Redesigning a three-helix minibinder, one step at a time

The target is a nucleotidyltransferase family protein from unclassified Salinisphaera, and the binder is a 64-residue minibinder.

Target sequence: MIRADYNPYMHALIENNRRAIAELCRRHRVHRLEVFGSLLRDDFDARDSDVDLIVEFEQDAAHSFENYLALKESLEHLFERSVDLIEPRTIRNRRLRHYIEQSKSSVYDAA

Starting binder sequence: MKSPKEEIKEYKEIIRLAVKIVKNFDDPEGMEKAMEELKELAKENGDEYFKFYDEFMEYLKKRM

Predicted starting complex, target first:
Amino acid sequence: MIRADYNPYMHALIENNRRAIAELCRRHRVHRLEVFGSLLRDDFDARDSDVDLIVEFEQDAAHSFENYLALKESLEHLFERSVDLIEPRTIRNRRLRHYIEQSKSSVYDAA
Amino acid sequence: MKSPKEEIKEYKEIIRLAVKIVKNFDDPEGMEKAMEELKELAKENGDEYFKFYDEFMEYLKKRM
């Protein structure tokens, strides 16, 4: 039985690729990358489920859709599955942003 | 009133459609259909939740 607040498959996926993730984050000017939704995935199917990530770019890289897409595609190549790359800056609803921030775990932090 | 889980699903769908549009520049029929779906979904959710749509539309304008 997998605990609701812990997904060992997602954890292994991140840990096995931590160096590659860090390199991609540096290349794409990511300030912070976090995994999201472990509590929202009670029915997570490790074979087919998307990887939900929260990204905050450095200020000078924000608003570049090209950079956003390149990172998303690189992460999808790395994880061999779809990646949902959520950028909280693009969410105006404060209630939703607060909810997301309470359900995430750190993957990469430039600072 | 929508739950946060439902709102996140809608956010993901907006992203999925935007990516589909960009990846299918070579398929005008598929791109046009995806664009119509994106516009309808963004209209239902507007700027309240998904500033992403506005930024994506600016990107498309520069590309086109």

All the structures here are computed, and wherever this text speaks of stronger or weaker binding, it means a computational prediction, not a measurement.

Does E7L strengthen the predicted binding of the binder to the target? E7 sits on the binder's first helix, where it forms a salt bridge with the target's R95 and also rests against the target's L96. Yes, the prediction is stronger binding, and E7L becomes the incumbent, the design that the next step builds on. L7 gives up the charge pair but keeps its contact with L96. A nonpolar side chain probably suits that leucine better than a charged one, by enough to cover the lost salt bridge.

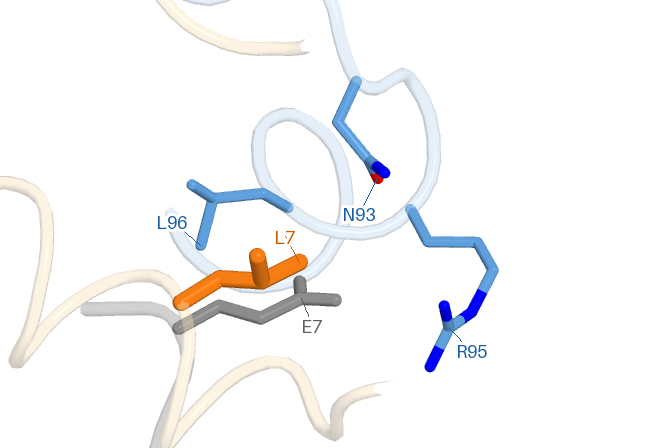
The binder's E7L substitution, with the old side chain in gray, the new one in orange and the target's N93, R95 and L96 in blue. The close-ups each come from a single predicted structure, whose polar contacts are dashed; the text counts only contacts that most of the models share.

Is the predicted effect of E48Y, K51Q and F52W on affinity positive, negative or null? These three sit where a loop leads into the binder's third helix. E48 makes only slight contact with the target's R92. K51 pairs backbone to backbone with T90 and lies near R89, a like charge, while F52 packs against F65, Y68 and T90. Negative: the incumbent stays. Y48 gains contacts with I91, N93 and L96, and Q51 hydrogen-bonds to R92, but K51's backbone bond to T90 is gone and W52 no longer reaches Y68. Those losses may outweigh the gains, though the three changes can't be separated.

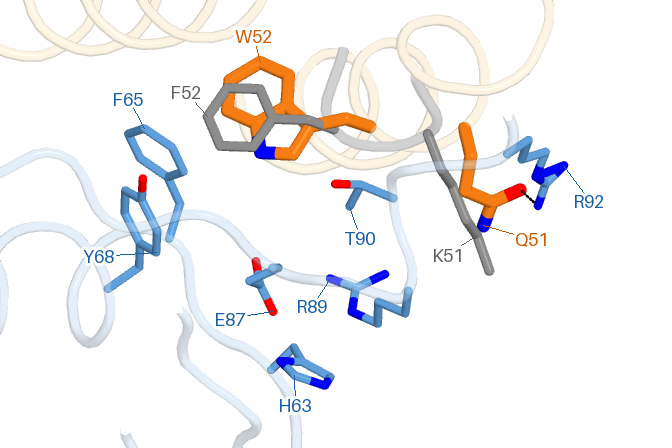
K51Q and F52W on the binder, shown with target residues H63, F65, Y68, E87, R89, T90 and R92.

Would a variant with V19I, E55K and F56W be preferred over the incumbent for engaging the target? V19, on the first helix, packs on the target's L69 and K72. On the third helix, E55 forms a salt bridge with R89 and a hydrogen bond to H63, and F56 packs on F65. No; the incumbent is predicted to bind better. I19 keeps the contacts V19 had. K55 switches its salt bridge to E87, leaving R89 without its partner, and W56 has no lasting contact with the target. Losing the F65 contact is a plausible cause, but the trio was tested only as a set.

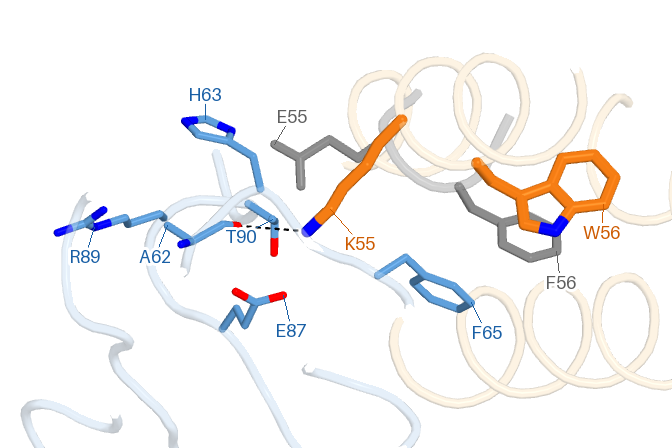
E55K and F56W on the binder, with the target's A62, H63, F65, E87, R89 and T90.

Is the K23R variant predicted to bind the target more strongly? K23 lies toward the far end of the first helix and forms a salt bridge with the target's E73. No, the prediction is comparable, so K23 stays. R23 holds E73 and adds a second salt bridge, to E76. Extra charge pairing seems to be worth little here, perhaps because water already satisfies these charges well.

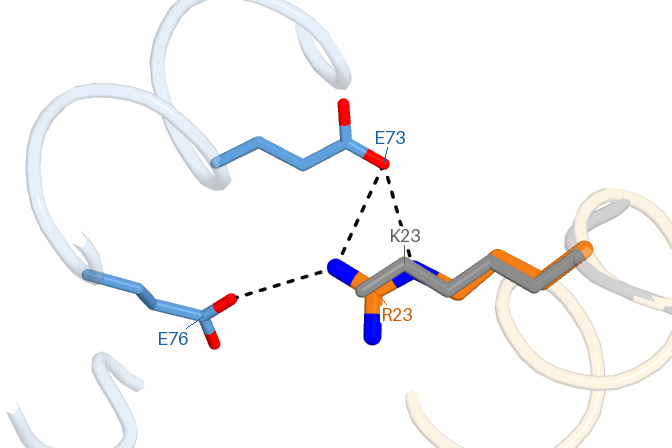
K23R on the binder, next to the target's E73 and E76.

Suppose F56Y were introduced into the binder. What would happen to its predicted binding? F56 packs on the target's F65, one aromatic ring against another. It would probably weaken, and the incumbent keeps its phenylalanine. Y56 still packs on F65, but nearby K51 loses both its backbone bond to T90 and its packing there. Tyrosine's added hydroxyl is polar, which may sit poorly in a greasy contact.

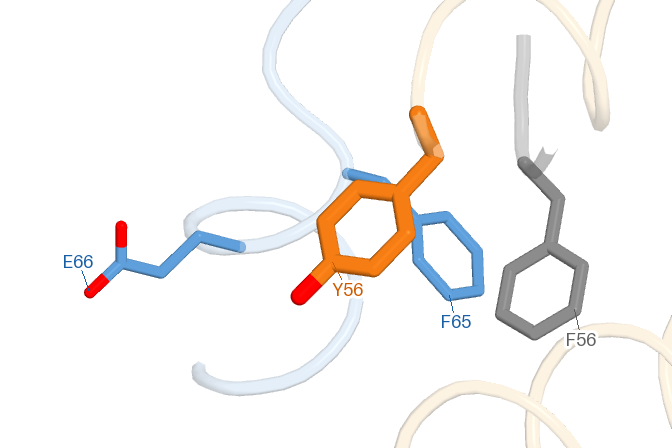
F56Y on the binder, with target residues F65 and E66.

Is the P4K variant predicted to be better, worse or the same as the incumbent for binding the target? P4 is near the start of the first helix and packs on the target's Y99. Worse, so P4 remains. K4 still packs on Y99, so the contacts alone don't explain the drop. One possibility is that a new positive charge is unwelcome close to the target's R95.

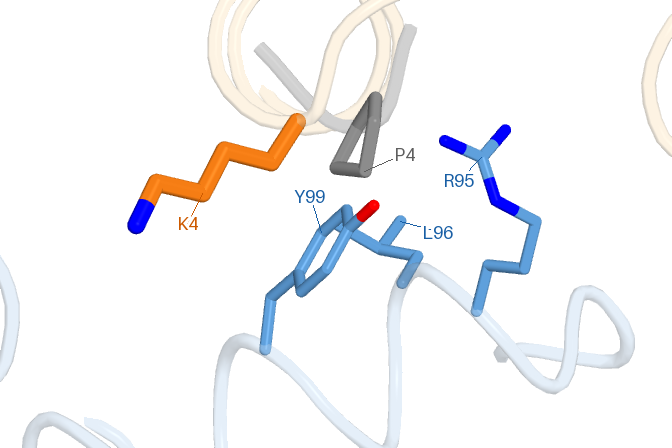
P4K on the binder, with the target's R95, L96 and Y99.

Does K23E strengthen the predicted binding? This reverses the charge of the residue that forms a salt bridge with the target's E73. No, predicted binding stays about the same, and K23 is kept. E23 makes no lasting contact with the target. Since losing the salt bridge costs nothing visible, that pairing probably contributes little.

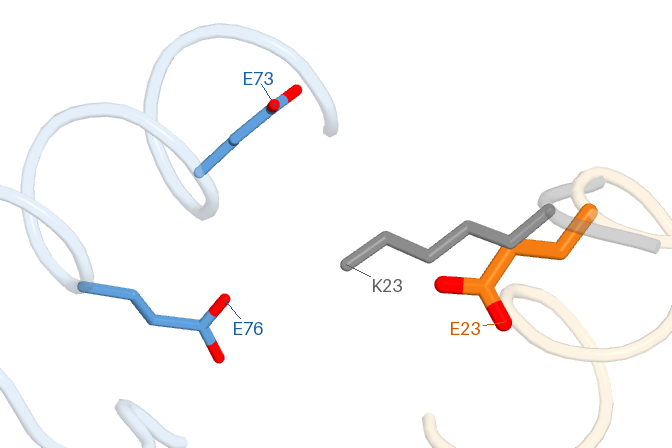
K23E on the binder, facing the target's E73 and E76.

Is the predicted effect of I15R, A18M and D47V on affinity positive, negative or null? I15 and A18 are on the first helix: I15 packs on the target's K72, and A18 just grazes F65. D47 is in the loop before the third helix, where its backbone hydrogen-bonds to R92. Positive, and all three substitutions are carried forward. R15 now packs on Y68 and forms a salt bridge with E87, M18 packs on F65, and V47 keeps the backbone bond. F52, meanwhile, loses F65 and Y68. The new charge pair and the fuller nonpolar contact may both help, but the gain belongs to the set.

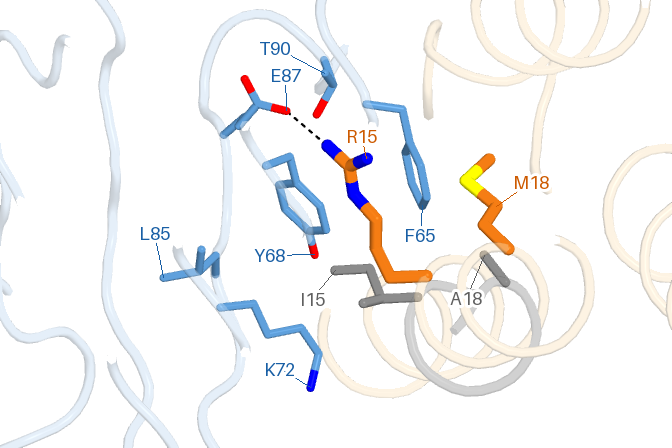
I15R and A18M on the binder, with target residues F65, Y68, K72, L85, E87 and T90.

Would K23R, now on the updated binder, be preferred over the incumbent for engaging the target? K23 still forms its salt bridge with the target's E73. No; neither is predicted to bind better, and K23 stays. As before, R23 reaches both E73 and E76. The changed surroundings don't make the extra salt bridge count for more, which again suggests that this spot is forgiving.

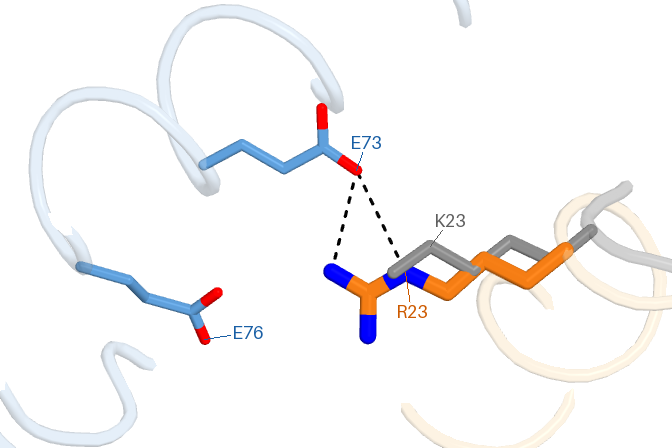
K23R on the updated binder, beside the target's E73 and E76.

Is the variant with I8Y, E55K and R63M predicted to bind the target more strongly? I8, on the first helix, nestles among the target's F36, L96 and I100. E55 bonds to H63 and R89, and R63, near the binder's end, forms a salt bridge with E66. No, weaker binding is predicted, and the incumbent stands. Y8 picks up I86, Y99 and a hydrogen bond to D52, but K55 gives up R89 for E87, M63 touches nothing steadily, and Y11 loses its hydrogen bond to T90. The lost polar contacts may dominate, though no single substitution can be blamed.

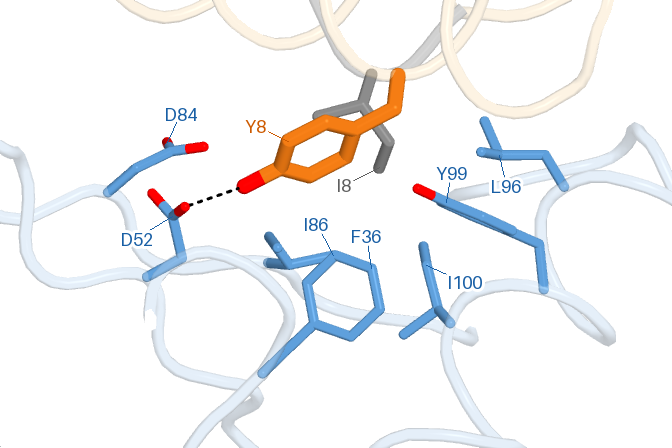
I8Y on the binder, among the target's F36, D52, D84, I86, L96, Y99 and I100.

Suppose Y49R were introduced into the binder. What would happen to its predicted binding? Y49 is in the loop before the third helix. Its backbone bonds to the backbones of the target's R92 and N93, and its side chain packs on N93. Probably little change at all, so Y49 stays. R49 keeps both backbone bonds and loses only the packing, which suggests the backbone matters more here than the side chain.

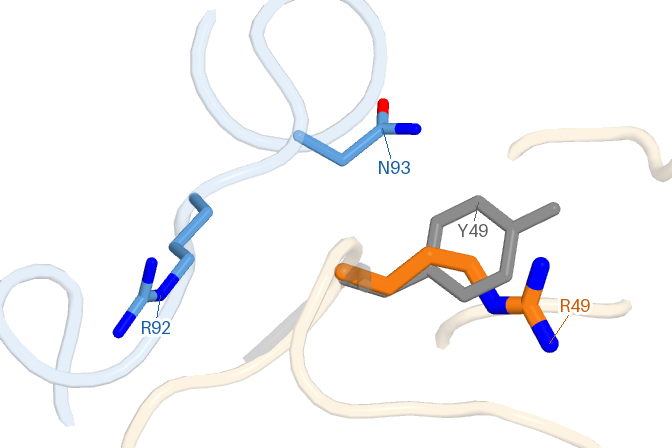
Y49R on the binder, with the target's R92 and N93.

Is the variant with K2L, V19L and F52M predicted to be better, worse or the same as the incumbent for binding the target? K2, near the binder's start, makes slight contact with R95; V19 packs on L69 and K72; F52 packs on T90. The same, and none of the three is adopted. L19 adds F65 to its contacts and M52 stays on T90, while L2 touches nothing steadily and E55 loses its hydrogen bond to H63. Small gains and losses may simply cancel.

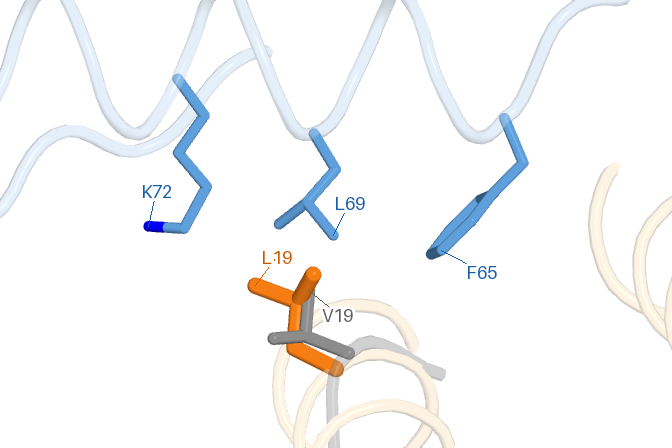
V19L on the binder, with target residues F65, L69 and K72.

Does F52A strengthen the predicted binding? In the incumbent, F52's large ring packs only on the target's T90. Yes, stronger binding is predicted, and A52 is carried forward. A52 still packs on T90 and now pairs with it backbone to backbone. Nearby, D54 gains a salt bridge with R92 and Y59 a hydrogen bond to E66, though Y49 loses its bond to N93. A small side chain may let the helix settle closer.

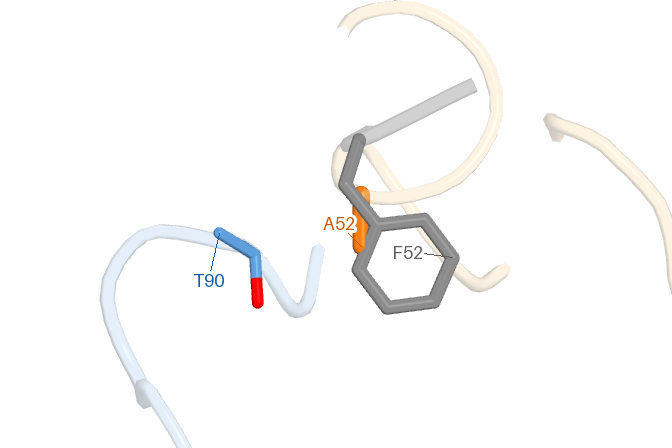
F52A on the binder, next to the target's T90.

Is the predicted effect of I8F on affinity positive, negative or null? I8 packs on the target's F36, I86, L96 and I100. Null, so I8 stays. F8 keeps all four and adds D52 and Y99. The pocket accepts an aromatic ring, but isoleucine probably fills it well enough already.

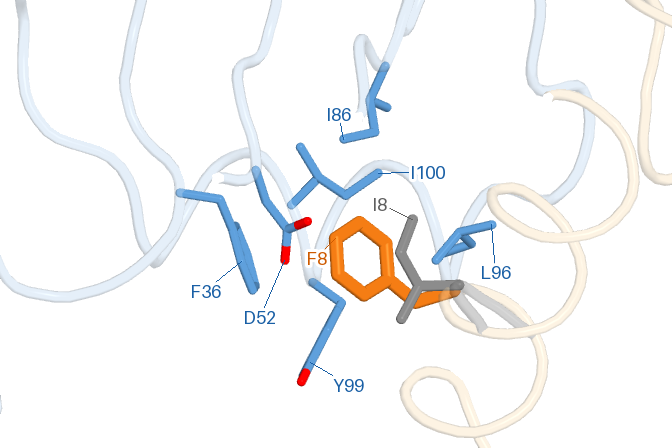
I8F on the binder, with the target's F36, D52, I86, L96, Y99 and I100.

Would the F50E variant be preferred over the incumbent for engaging the target? F50, in the loop before the third helix, lies lightly against T90, I91, R92 and L96. No; the incumbent is predicted to bind far better. E50 keeps only a slight touch on R92, and backbone bonds on either side of it, from Y49 to R92 and from K51 to T90, disappear. A charged side chain is probably a poor replacement for a ring near I91 and L96.

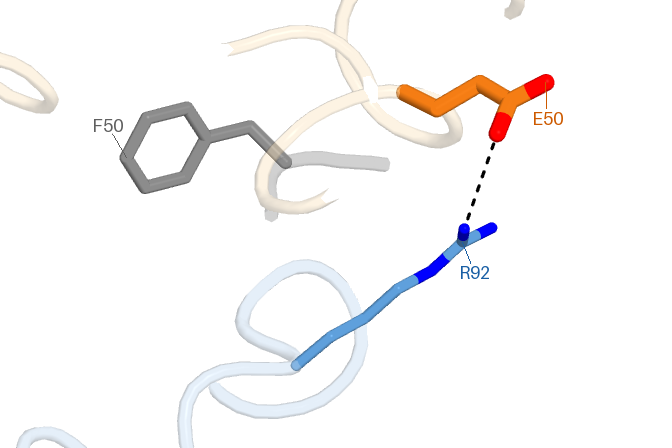
F50E near the target's R92, with the old binder laid onto the new pose.

Is the F56G variant predicted to bind the target more strongly? F56 is still the ring that packs on the target's F65. No, the prediction is far weaker binding, and F56 stays. G56 has no side chain to offer, so the F65 contact vanishes, and backbone bonds from V47 and Y49 to R92 go with it. Losing that nonpolar contact is the likeliest reason.

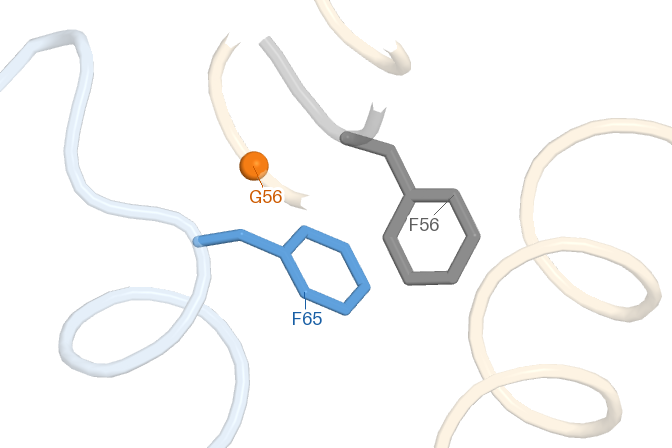
F56G near the target's F65, with the old binder laid onto the new pose.

Suppose I8F, K23R, L41A and E48G were introduced together. What would happen to the predicted binding? I8 packs on F36, I86, L96 and I100, K23 forms a salt bridge with E73, L41 on the second helix has no lasting target contact, and E48 only brushes R92. It would likely improve, and all four are carried forward. F8 adds D52 and Y99, R23 adds E76, and positions 41 and 48 look much as before. I8F and K23R each made little difference alone, so the gain may come from L41A, E48G or the combination; the contacts don't say which.

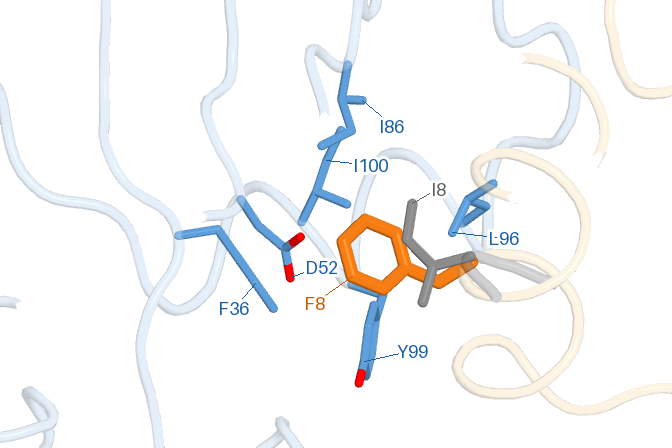
I8F on the binder, from the four-substitution variant, with the target's F36, D52, I86, L96, Y99 and I100.

Is the variant with K2Y, L7R and Y59V predicted to be better, worse or the same as the incumbent for binding the target? K2's backbone hydrogen-bonds to R95, L7 packs on L96, and Y59, on the third helix, packs on F65 and E66 and hydrogen-bonds to E66. Far worse, so the incumbent stands. Y2 loses the backbone bond, V59 only skims F65, and F8 loses L96. R7 still packs on L96, but it puts a positive charge near R95, a possible source of repulsion. How the damage divides among the three is unknown.

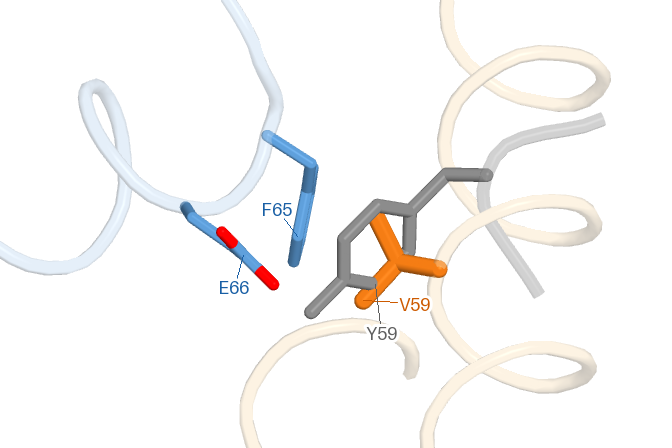
Y59V on the binder, with target residues F65 and E66.

The best design overall is the one carrying I8F, K23R, L41A and E48G on top of the earlier gains, and it is predicted to bind far better than the starting binder.

Final binder sequence: MKSPKELFKEYKEIRRLMVKIVRNFDDPEGMEKAMEELKEAAKENGVGYFKAYDEFMEYLKKRM

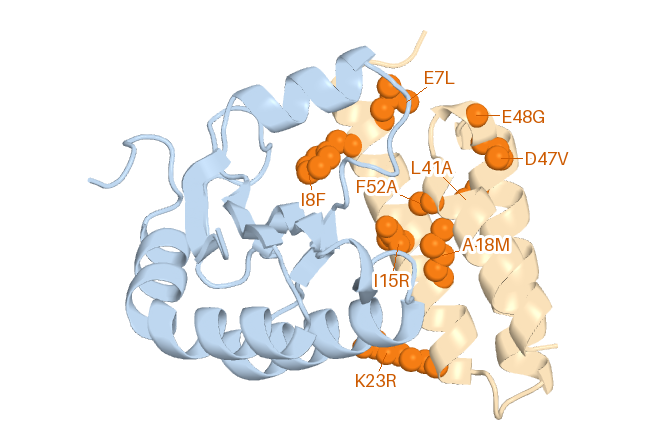
The whole final complex, with the target in pale blue, the binder in pale orange and the side chains that differ from the start as orange spheres.

What does this target want from a binder? The predictions favor nonpolar side chains at two places on the first helix: leucine at 7 against L96, and isoleucine or phenylalanine at 8 in the pocket lined by F36, I86, L96 and I100. On the third helix they favor phenylalanine at 56 against F65, since tyrosine weakens the prediction and glycine weakens it severely. Position 50 also does far better with its aromatic ring than with a negative charge. Position 52, by contrast, does best with small alanine beside T90.

Charge helps in places. R15 opposite E87 arrived with a winning set, and E55 opposite R89 is worth keeping, since both sets containing E55K did worse, though neither isolates it. Position 23 is forgiving: its salt bridges change little on their own. At 49 the backbone bonds appear to matter more than the side chain.

The predictions advise against adding positive charge near R95, as P4K did alone and L7R did in company, and against giving up Y59's contacts with F65 and E66 without a good replacement, though that loss was seen only as part of a set.